# Designing a minibinder for a Hoylesella lipocalin-like domain-containing protein

Target sequence: MKRNIRLSVCYFIIGCMFVSCDLETERAGRVEGMWHLEQVDSLQTNGVCDLSDRRLFWSFERRLMSLSDADWQHLEYLLRFNDTGDSLFLSDPYESNREKGDIAISDAAVLAPYGIHSLNDHFKIELLSGQKMLLSNTRWRLRFRKF

Starting binder: DEEKEKIKKLLKEYIANIPDTELADARENKQEIFQLAMDNADDEEIKELLKQYQKGRLRLIMKKQGEKEDEDQ

Predicted starting complex, target first:
Amino acid sequence: MKRNIRLSVCYFIIGCMFVSCDLETERAGRVEGMWHLEQVDSLQTNGVCDLSDRRLFWSFERRLMSLSDADWQHLEYLLRFNDTGDSLFLSDPYESNREKGDIAISDAAVLAPYGIHSLNDHFKIELLSGQKMLLSNTRWRLRFRKF
Amino acid sequence: DEEKEKIKKLLKEYIANIPDTELADARENKQEIFQLAMDNADDEEIKELLKQYQKGRLRLIMKKQGEKEDEDQ
Repeated sequence: MKRNIRLSVCYFIIGCMFVSCDLETERAGRVEGMWHLEQVDSLQTNGVCDLSDRRLFWSFERRLMSLSDADWQHLEYLLRFNDTGDSLFLSDPYESNREKGDIAISDAAVLAPYGIHSLNDHFKIELLSGQKMLLSNTRWRLRFRKF
Repeated sequence: DEEKEKIKKLLKEYIANIPDTELADARENKQEIFQLAMDNADDEEIKELLKQYQKGRLRLIMKKQGEKEDEDQ
């Protein structure tokens, strides 16, 4: 009686733990939310651009990300993203325009204030926790704090 | 503090009315509301409302994009 009861409880507890763990091991959801872009480093020049006093944000929701500036110095842009666990791929940037609708971006220079320098950009995810994110590619390193 | 309560009320109204994407996206004061809320994000309720607003807006944009794709089919 005791042994059978303990085995049944173990199976139930293990089953619940496995289901919960499996759902939480998907890494794409960890980028969700608003991230304050605090710094962009140039790896070619060792230059540092401190953006902690700017209010530039990368925001992720499901398959869409946005670039926003709370001070209106730069336009809002929207992009598709793909988080593979080790890398973050950005593609298909467009301007979110309140009057004209979505306008595809053909010149990546407009994204540069947000730390993006290509219409199809790629970053290694060097660090991702609940409060900090660090992205890098061959030319740039970007530092974020969760909003 | 009366100003913060106005901002909270405004954000709650925008969150409740997000479904009308054309009206919400066409309103000229959308960036002003974002800036105003961000200026007051030291208030934890305003900060949470701003996060909810941004999340809801992105979800609605994706929904509208899906509807456009279906229409083009």

All structures here are computer models of the target with its binder, and all outcomes are predictions rather than measurements.

## Trial 1: F34→L + K51→R + M62→L

What do two leucines and an arginine do in the binder's helices 2 and 3?

Prediction: Affinity rises, and this variant becomes the reference, the best design so far. L34 gives up phenylalanine's packing on target M34, S68 and A70. R51 keeps lysine's hold on target F147, while L62 still meets target R62, R63 and L64. Binder Q54 gains a hydrogen bond to target S59, which may help.

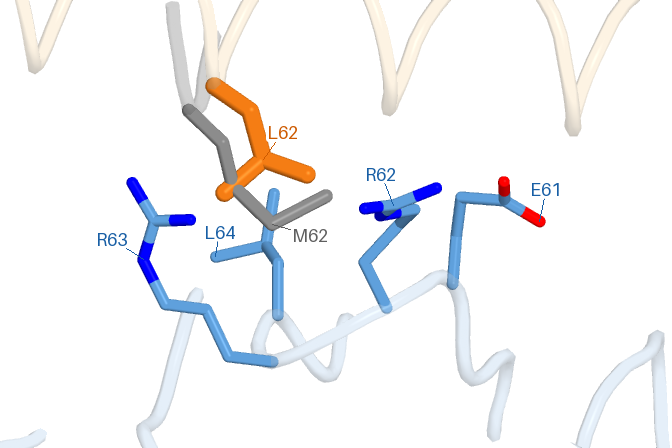
M62→L beside target E61, R62, R63 and L64, with the old side chain gray, the new one orange and the target blue. Here and below, any dashes link polar atoms that lie close in one sampled model; the text counts only contacts that most of the models share.

## Trial 2: K47→Y + R57→A

What if helix 3 gives up two positive charges?

Prediction: The binder is far less likely to bind, by the model, and has no reliable pose. K47 lies against target F147 in the reference, and R57 forms a salt bridge with target E76. Alanine cannot supply that bridge, a plausible cost.

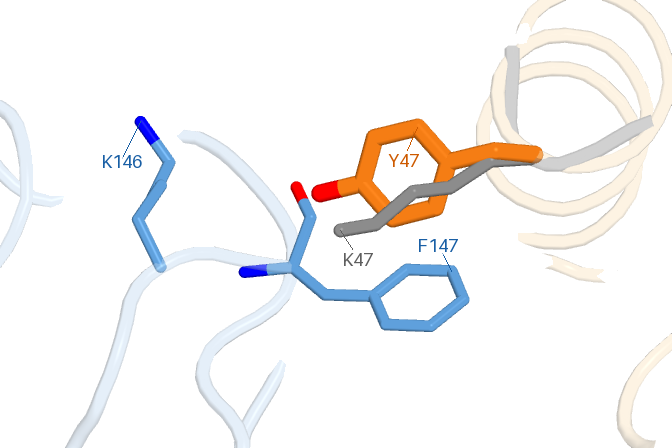
K47→Y overlaid on the earlier pose, near target K146 and F147.

## Trial 3: R27→K + Q31→V + R57→Y + E69→D

How do four swaps across helix 2, helix 3 and the tail fare?

Prediction: Predicted affinity falls sharply, leaving the pose uncertain. Binder R27 and E69 had little target contact to lose. Suspicion falls on replacing Q31, which rests on target W72, and R57, whose charge tyrosine lacks.

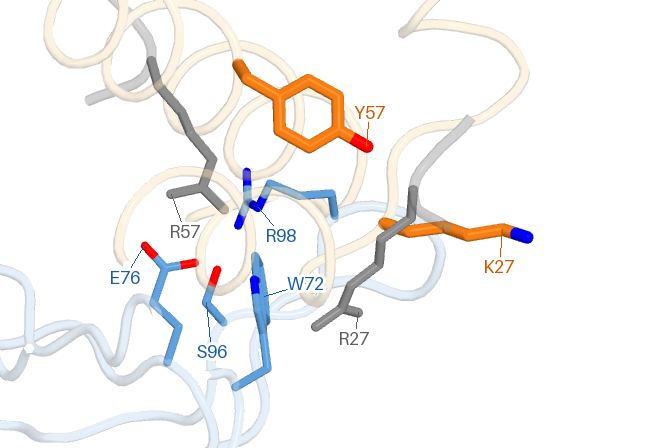
R57→Y and R27→K overlaid on the earlier pose, near target W72, E76, S96 and R98.

## Trial 4: Q31→V + L50→R + R51→K

What follows from valine in helix 2 and two basic residues in helix 3?

Prediction: The model finds binding much less likely and settles on no pose. Binder L50 and R51 both lean on target F147, so a charge replacing leucine may spoil a hydrophobic contact. V31 may also cover target W72 poorly.

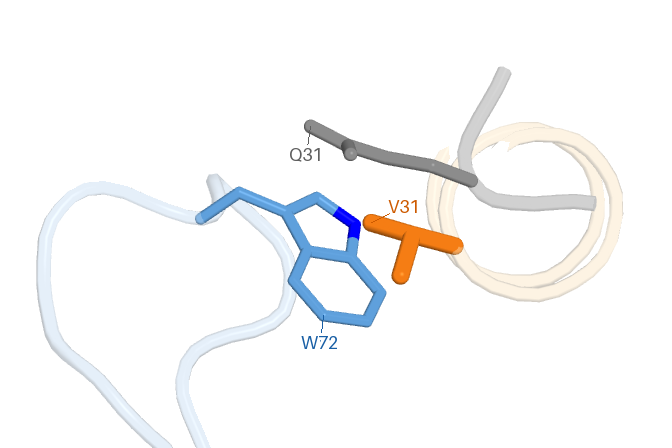
Q31→V overlaid on the earlier pose, beside target W72.

## Trial 5: Q31→R + E32→R + Q35→P + K68→L

How does helix 2 take two arginines and a proline, with leucine in the tail?

Prediction: Predicted affinity rises, and all four swaps enter the reference. R31 and P35 pack on target W72, as the glutamines did, offering nonpolar surface that suits its ring. R32 and L68 contribute little directly. New salt bridges, from binder K55 to target E61 and binder E67 to target R80, may help.

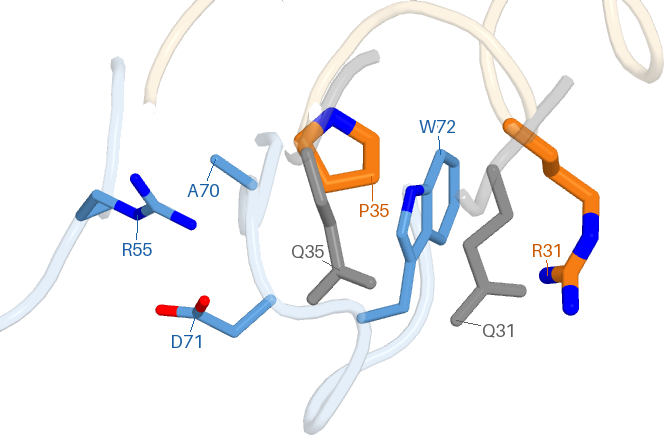
Q35→P and Q31→R near target R55, A70, D71 and W72.

## Trial 6: R31→Q + R51→G + K55→R

What happens when glutamine returns to helix 2 and helix 3 takes glycine and arginine?

Prediction: Predicted affinity falls steeply. Q31 still touches target W72, but G51 loses both the packing on target F147 and the hydrogen bond to its backbone. Binder R55 lacks lysine's salt bridges to target E32 and E61. Glycine may also loosen the helix.

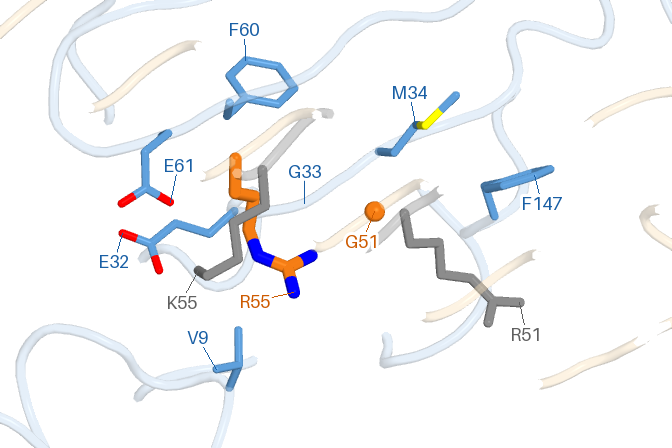
K55→R and R51→G near target E32, M34, E61 and F147.

## Trial 7: L23→R + I61→Y + L62→F + Q65→F

Do three aromatics in helix 3, plus arginine in helix 2, change things?

Prediction: By the model, the binder is less likely to bind. Y61 keeps target L78 but loses L64, and F62 retains only target L64. F65 trades hydrogen bonds to target R80 and Y94 for packing, while R23 stays out of contact. The rings may fit this patch poorly.

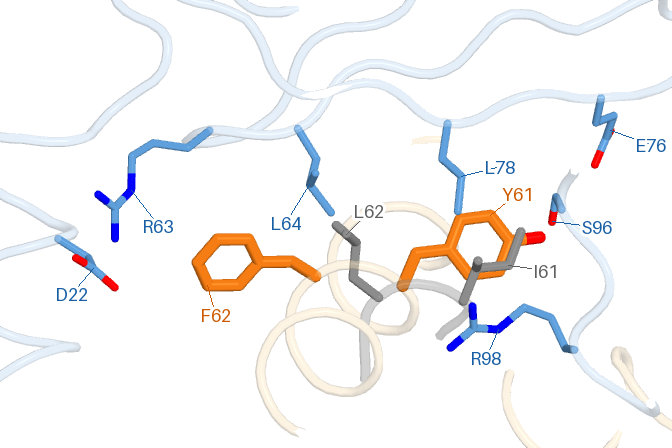
L62→F and I61→Y near target R63, L64 and L78, with the old binder overlaid on the new pose.

## Trial 8: L23→Y + R27→T + M38→L + K47→V

Where do three swaps in helix 2 and one in helix 3 lead?

Prediction: Predicted affinity falls a long way, with no dependable pose. In the reference, binder R27 touches target S96, M38 spans target R55, F57, A70 and F147, and K47 also meets F147. Shorter, branched replacements may disturb several of these contacts together.

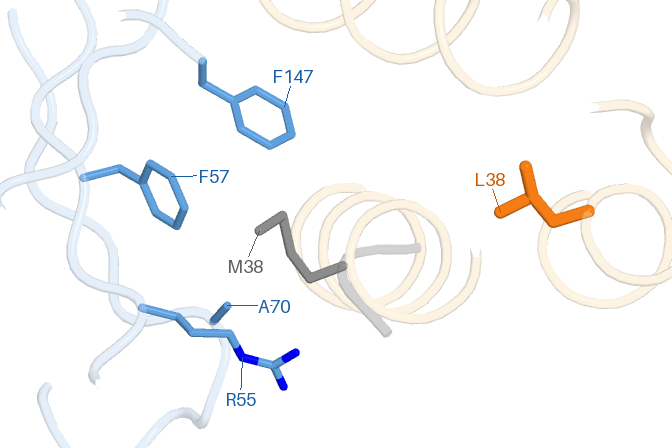
M38→L overlaid on the earlier pose, near target R55, F57, A70 and F147.

## Trial 9: K30→Q + L58→P + E67→R

What comes of proline in helix 3, with charge changes in helix 2 and the tail?

Prediction: Binding becomes far less likely, and the model cannot place the binder with confidence. Proline may distort the helix where L58 meets target S59, E61 and L64. Q30 cannot keep lysine's salt bridge to target E76, and R67 could repel glutamate's former partners, target R63 and R80.

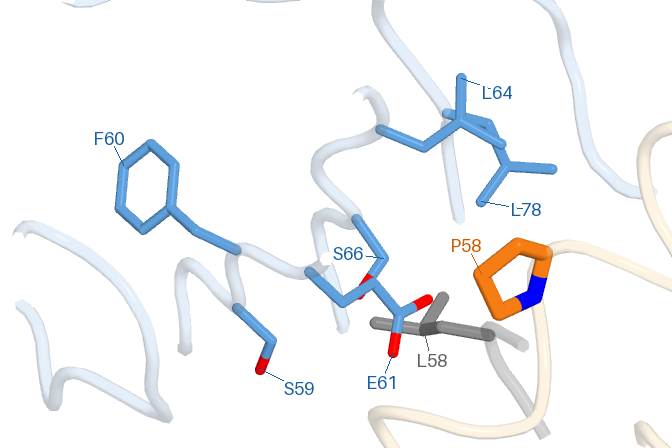
L58→P near target S59, E61, L64 and S66.

## Trial 10: K47→Y + R57→Q + L68→H

How do tyrosine and glutamine fare in helix 3, with histidine in the tail?

Prediction: Predicted affinity falls markedly. Y47 keeps the packing on target F147 and adds a backbone hydrogen bond, while H68 loses only a faint contact. Q57 loses arginine's links to target E76 and S96, making it the likeliest cause.

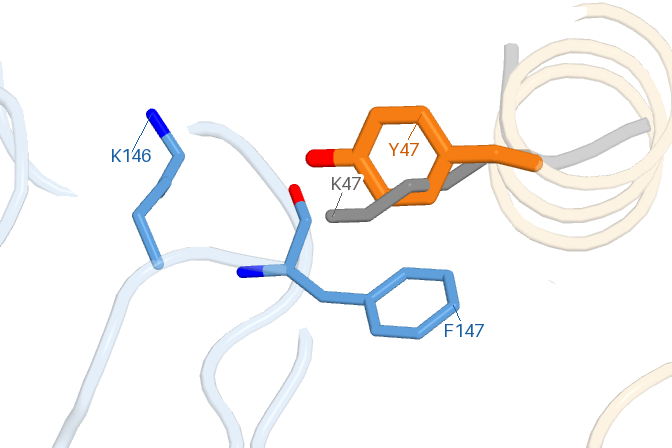
K47→Y beside target K146 and F147.

## Trial 11: A24→G + R27→V + L50→F

What if two side chains shrink in helix 2 and one grows in helix 3?

Prediction: The variant is much less likely to bind, by the model. F50 adds target M34 to its contact with F147, but G24 and V27 lose touch with the target. The pose shifts, pulling binder R31 off target W72 and binder M38 off target R55 and F57, perhaps to accommodate the ring.

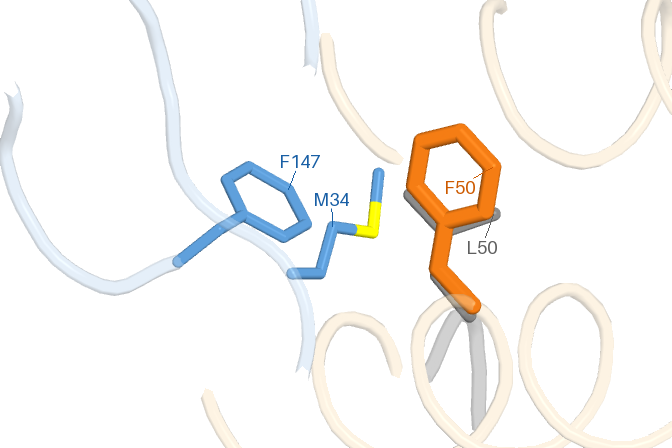
L50→F near target M34 and F147, with the old binder overlaid on the new pose.

## Trial 12: R31→E + R32→K + L62→E + Q65→E

What do three glutamates and a lysine bring to helices 2 and 3?

Prediction: A large fall in predicted affinity follows. E62 gains salt bridges to target R62 and R80, E31 still meets target W72, and K32 remains out of contact. However, E65 loses glutamine's bond to target R80 and approaches target D102. Repulsion and the cost of burying charges may outweigh the gains.

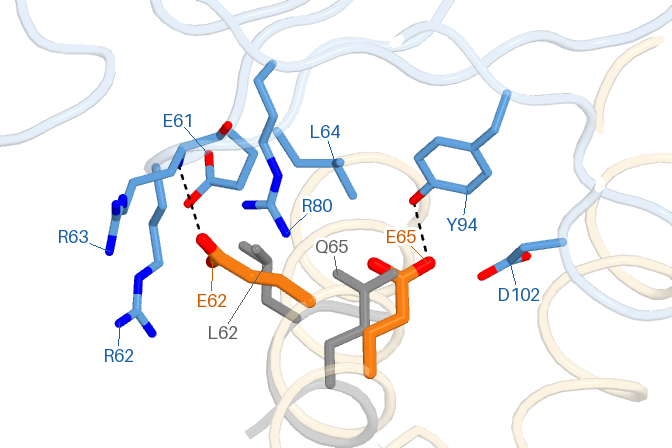
L62→E and Q65→E near target R62, R80, Y94 and D102.

## Trial 13: R31→A + K55→V + E67→A

What if helix 2, helix 3 and the tail each lose a charge?

Prediction: Predicted affinity falls heavily. A31 still contacts target W72, but V55 loses salt bridges to target E32 and E61. A67 loses those to target R63 and R80, keeping a backbone hydrogen bond to R63. The combined loss of charge pairs may explain the result.

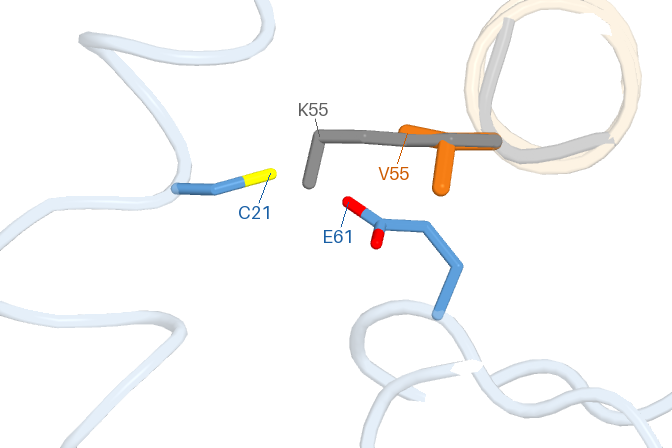
K55→V near target C21 and E61, with the old binder overlaid on the new pose.

## Trial 14: L23→Y + L34→W + D72→W

How does the binder respond to two aromatics in helix 2 and one in its tail?

Prediction: Predicted affinity holds about level, so the reference stays. Y23 newly engages target S96 through E99, and W34 reaches target M34 as well as A70. These gains may be offset by two lost salt bridges, binder D72 to target R62 and binder R57 to target E76.

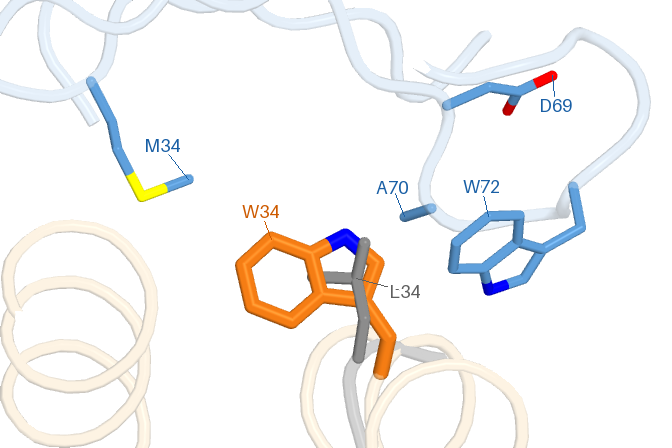
L34→W near target M34, D69, A70 and W72.

## Trial 15: A24→E + L58→Y

What does glutamate in helix 2 do alongside tyrosine in helix 3?

Prediction: The model rates binding as less likely. E24 packs on target R98 and E99, which alanine only grazed. Y58 keeps leucine's partners and adds a hydrogen bond to target S66. Yet binder Q54 loses target M34 and S59, suggesting that the ring crowds it.

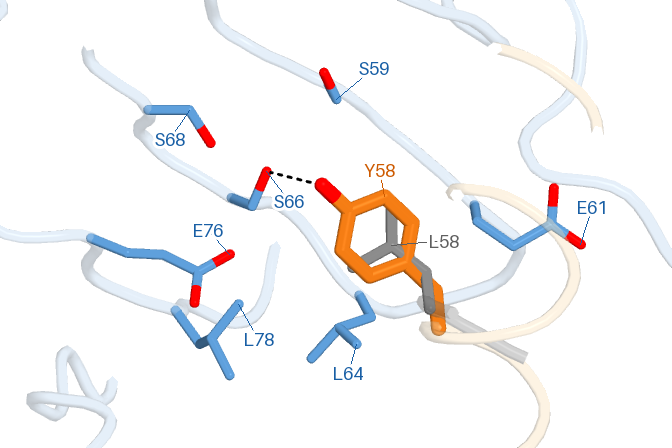
L58→Y near target S59, E61, L64 and S66.

## Trial 16: P35→K + K55→L

What if helix 2 gains a lysine and helix 3 loses one?

Prediction: Predicted affinity is essentially unchanged, and neither swap is kept. K35 leaves target W72 for D71, near the like charge of target R55. L55 exchanges lysine's salt bridges for packing on target G33, and binder Q54 loses its hydrogen bonds. The contacts do not readily explain this tolerance.

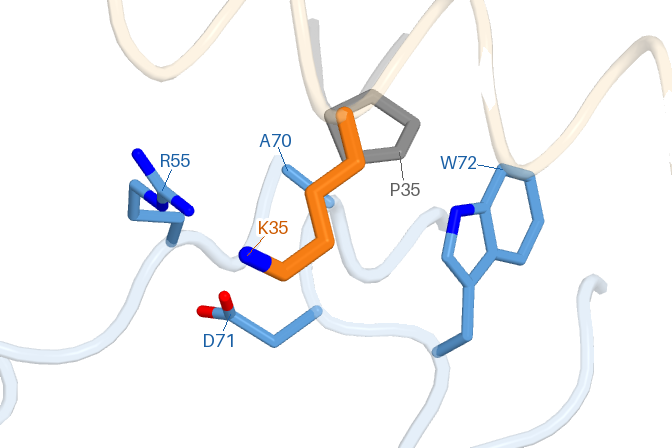
P35→K near target R55, A70, D71 and W72.

## Trial 17: D1→S + M38→V

How do serine at the N-terminus and valine in helix 2 fare?

Prediction: Predicted affinity rises, and both swaps join the reference. Position 1 has no lasting target contact with either residue. V38 keeps target R55, F57 and A70 but releases F147, while binder L50 gains target M34. Compact valine may seat the helices better, although binder K55 loses its salt bridges.

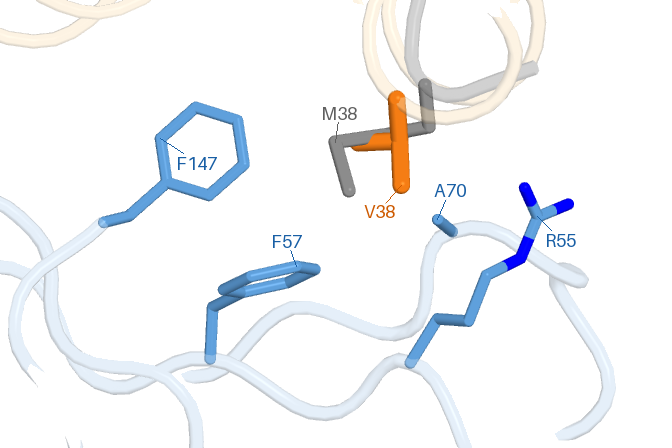
M38→V near target R55, F57, A70 and F147.

## Trial 18: N29→D + Q54→T + K55→R + L68→D

What follows from aspartates in helix 2 and the tail, with threonine and arginine in helix 3?

Prediction: The binder is less likely to bind, by the model. Binder R55 forms salt bridges to target E32 and E61, but T54 trades hydrogen bonds with target S59 and S66 for packing on M34, perhaps through shorter reach. D68 leaves target R62, and D29 stays out of contact.

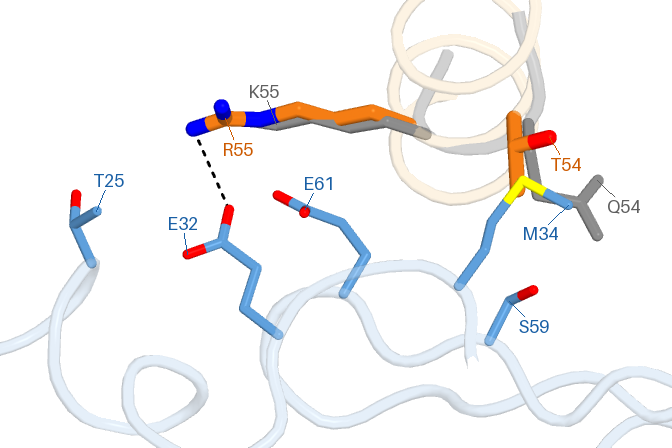
Q54→T and K55→R near target E32, M34, S59 and E61, with the old binder overlaid on the new pose.

## Trial 19: L34→S + R59→K + I61→L + Q65→H

What about serine in helix 2 and three modest swaps in helix 3?

Prediction: Predicted affinity falls drastically, and no clear pose emerges. Serine removes the binder's hydrophobic cover for target A70. The other swaps may disturb R59's salt bridge to target E61, I61's fit against target L64 and L78, and Q65's bonds to target R80 and Y94.

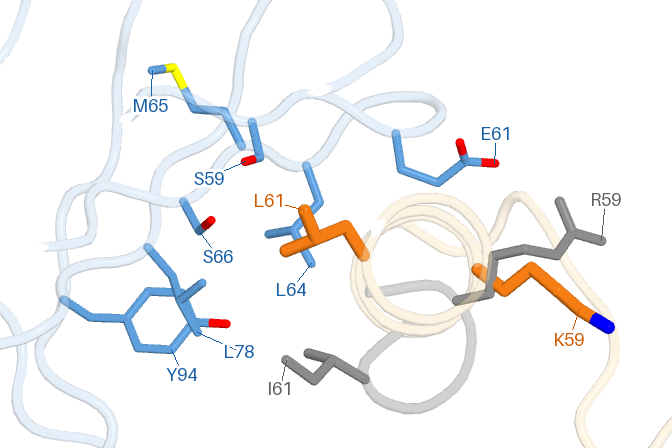
R59→K and I61→L overlaid on the earlier pose, near target E61, L64, L78 and Y94.

## What this target wants from a binder

The best design comes from trial 17 and carries the swaps of trials 1, 5 and 17. Its predicted affinity is far above the starting binder's, and its interface is modelled with confidence.

Final binder: SEEKEKIKKLLKEYIANIPDTELADARENKRRILPLAVDNADDEEIKELLRQYQKGRLRLILKKQGELEDEDQ

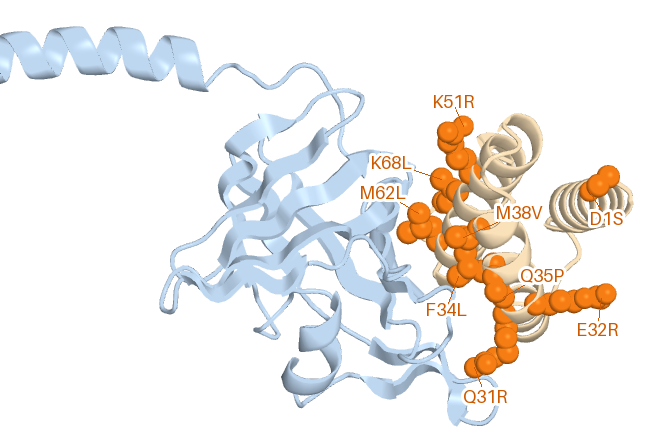
The final complex, with the target pale blue, the binder pale orange and side chains that differ from the start as orange spheres.

Every trial combines swaps, so preferences at single positions remain inferences. On helix 2, the predictions favor R31 and P35 against target W72, and compact V38 against target R55, F57 and A70. Position 34 appears to suit a hydrophobic residue, with room for tryptophan.

On helix 3, they favor K47, L50 and R51 around target F147, and aliphatic L58, I61 and L62 around target L64. Glutamines at 54 and 65 reach the target's S59/S66 and R80/Y94 pairs. Binder charges complement the target, with K30 and R57 facing its E76, D39 its R55, R59 its E61, and E67 its R63 and R80.

The predictions argue against replacing R57, putting glycine at 51 or proline at 58, crowding 58 to 65 with aromatics, or placing an acid near target D102. Additional contacts alone do not reliably raise predicted affinity.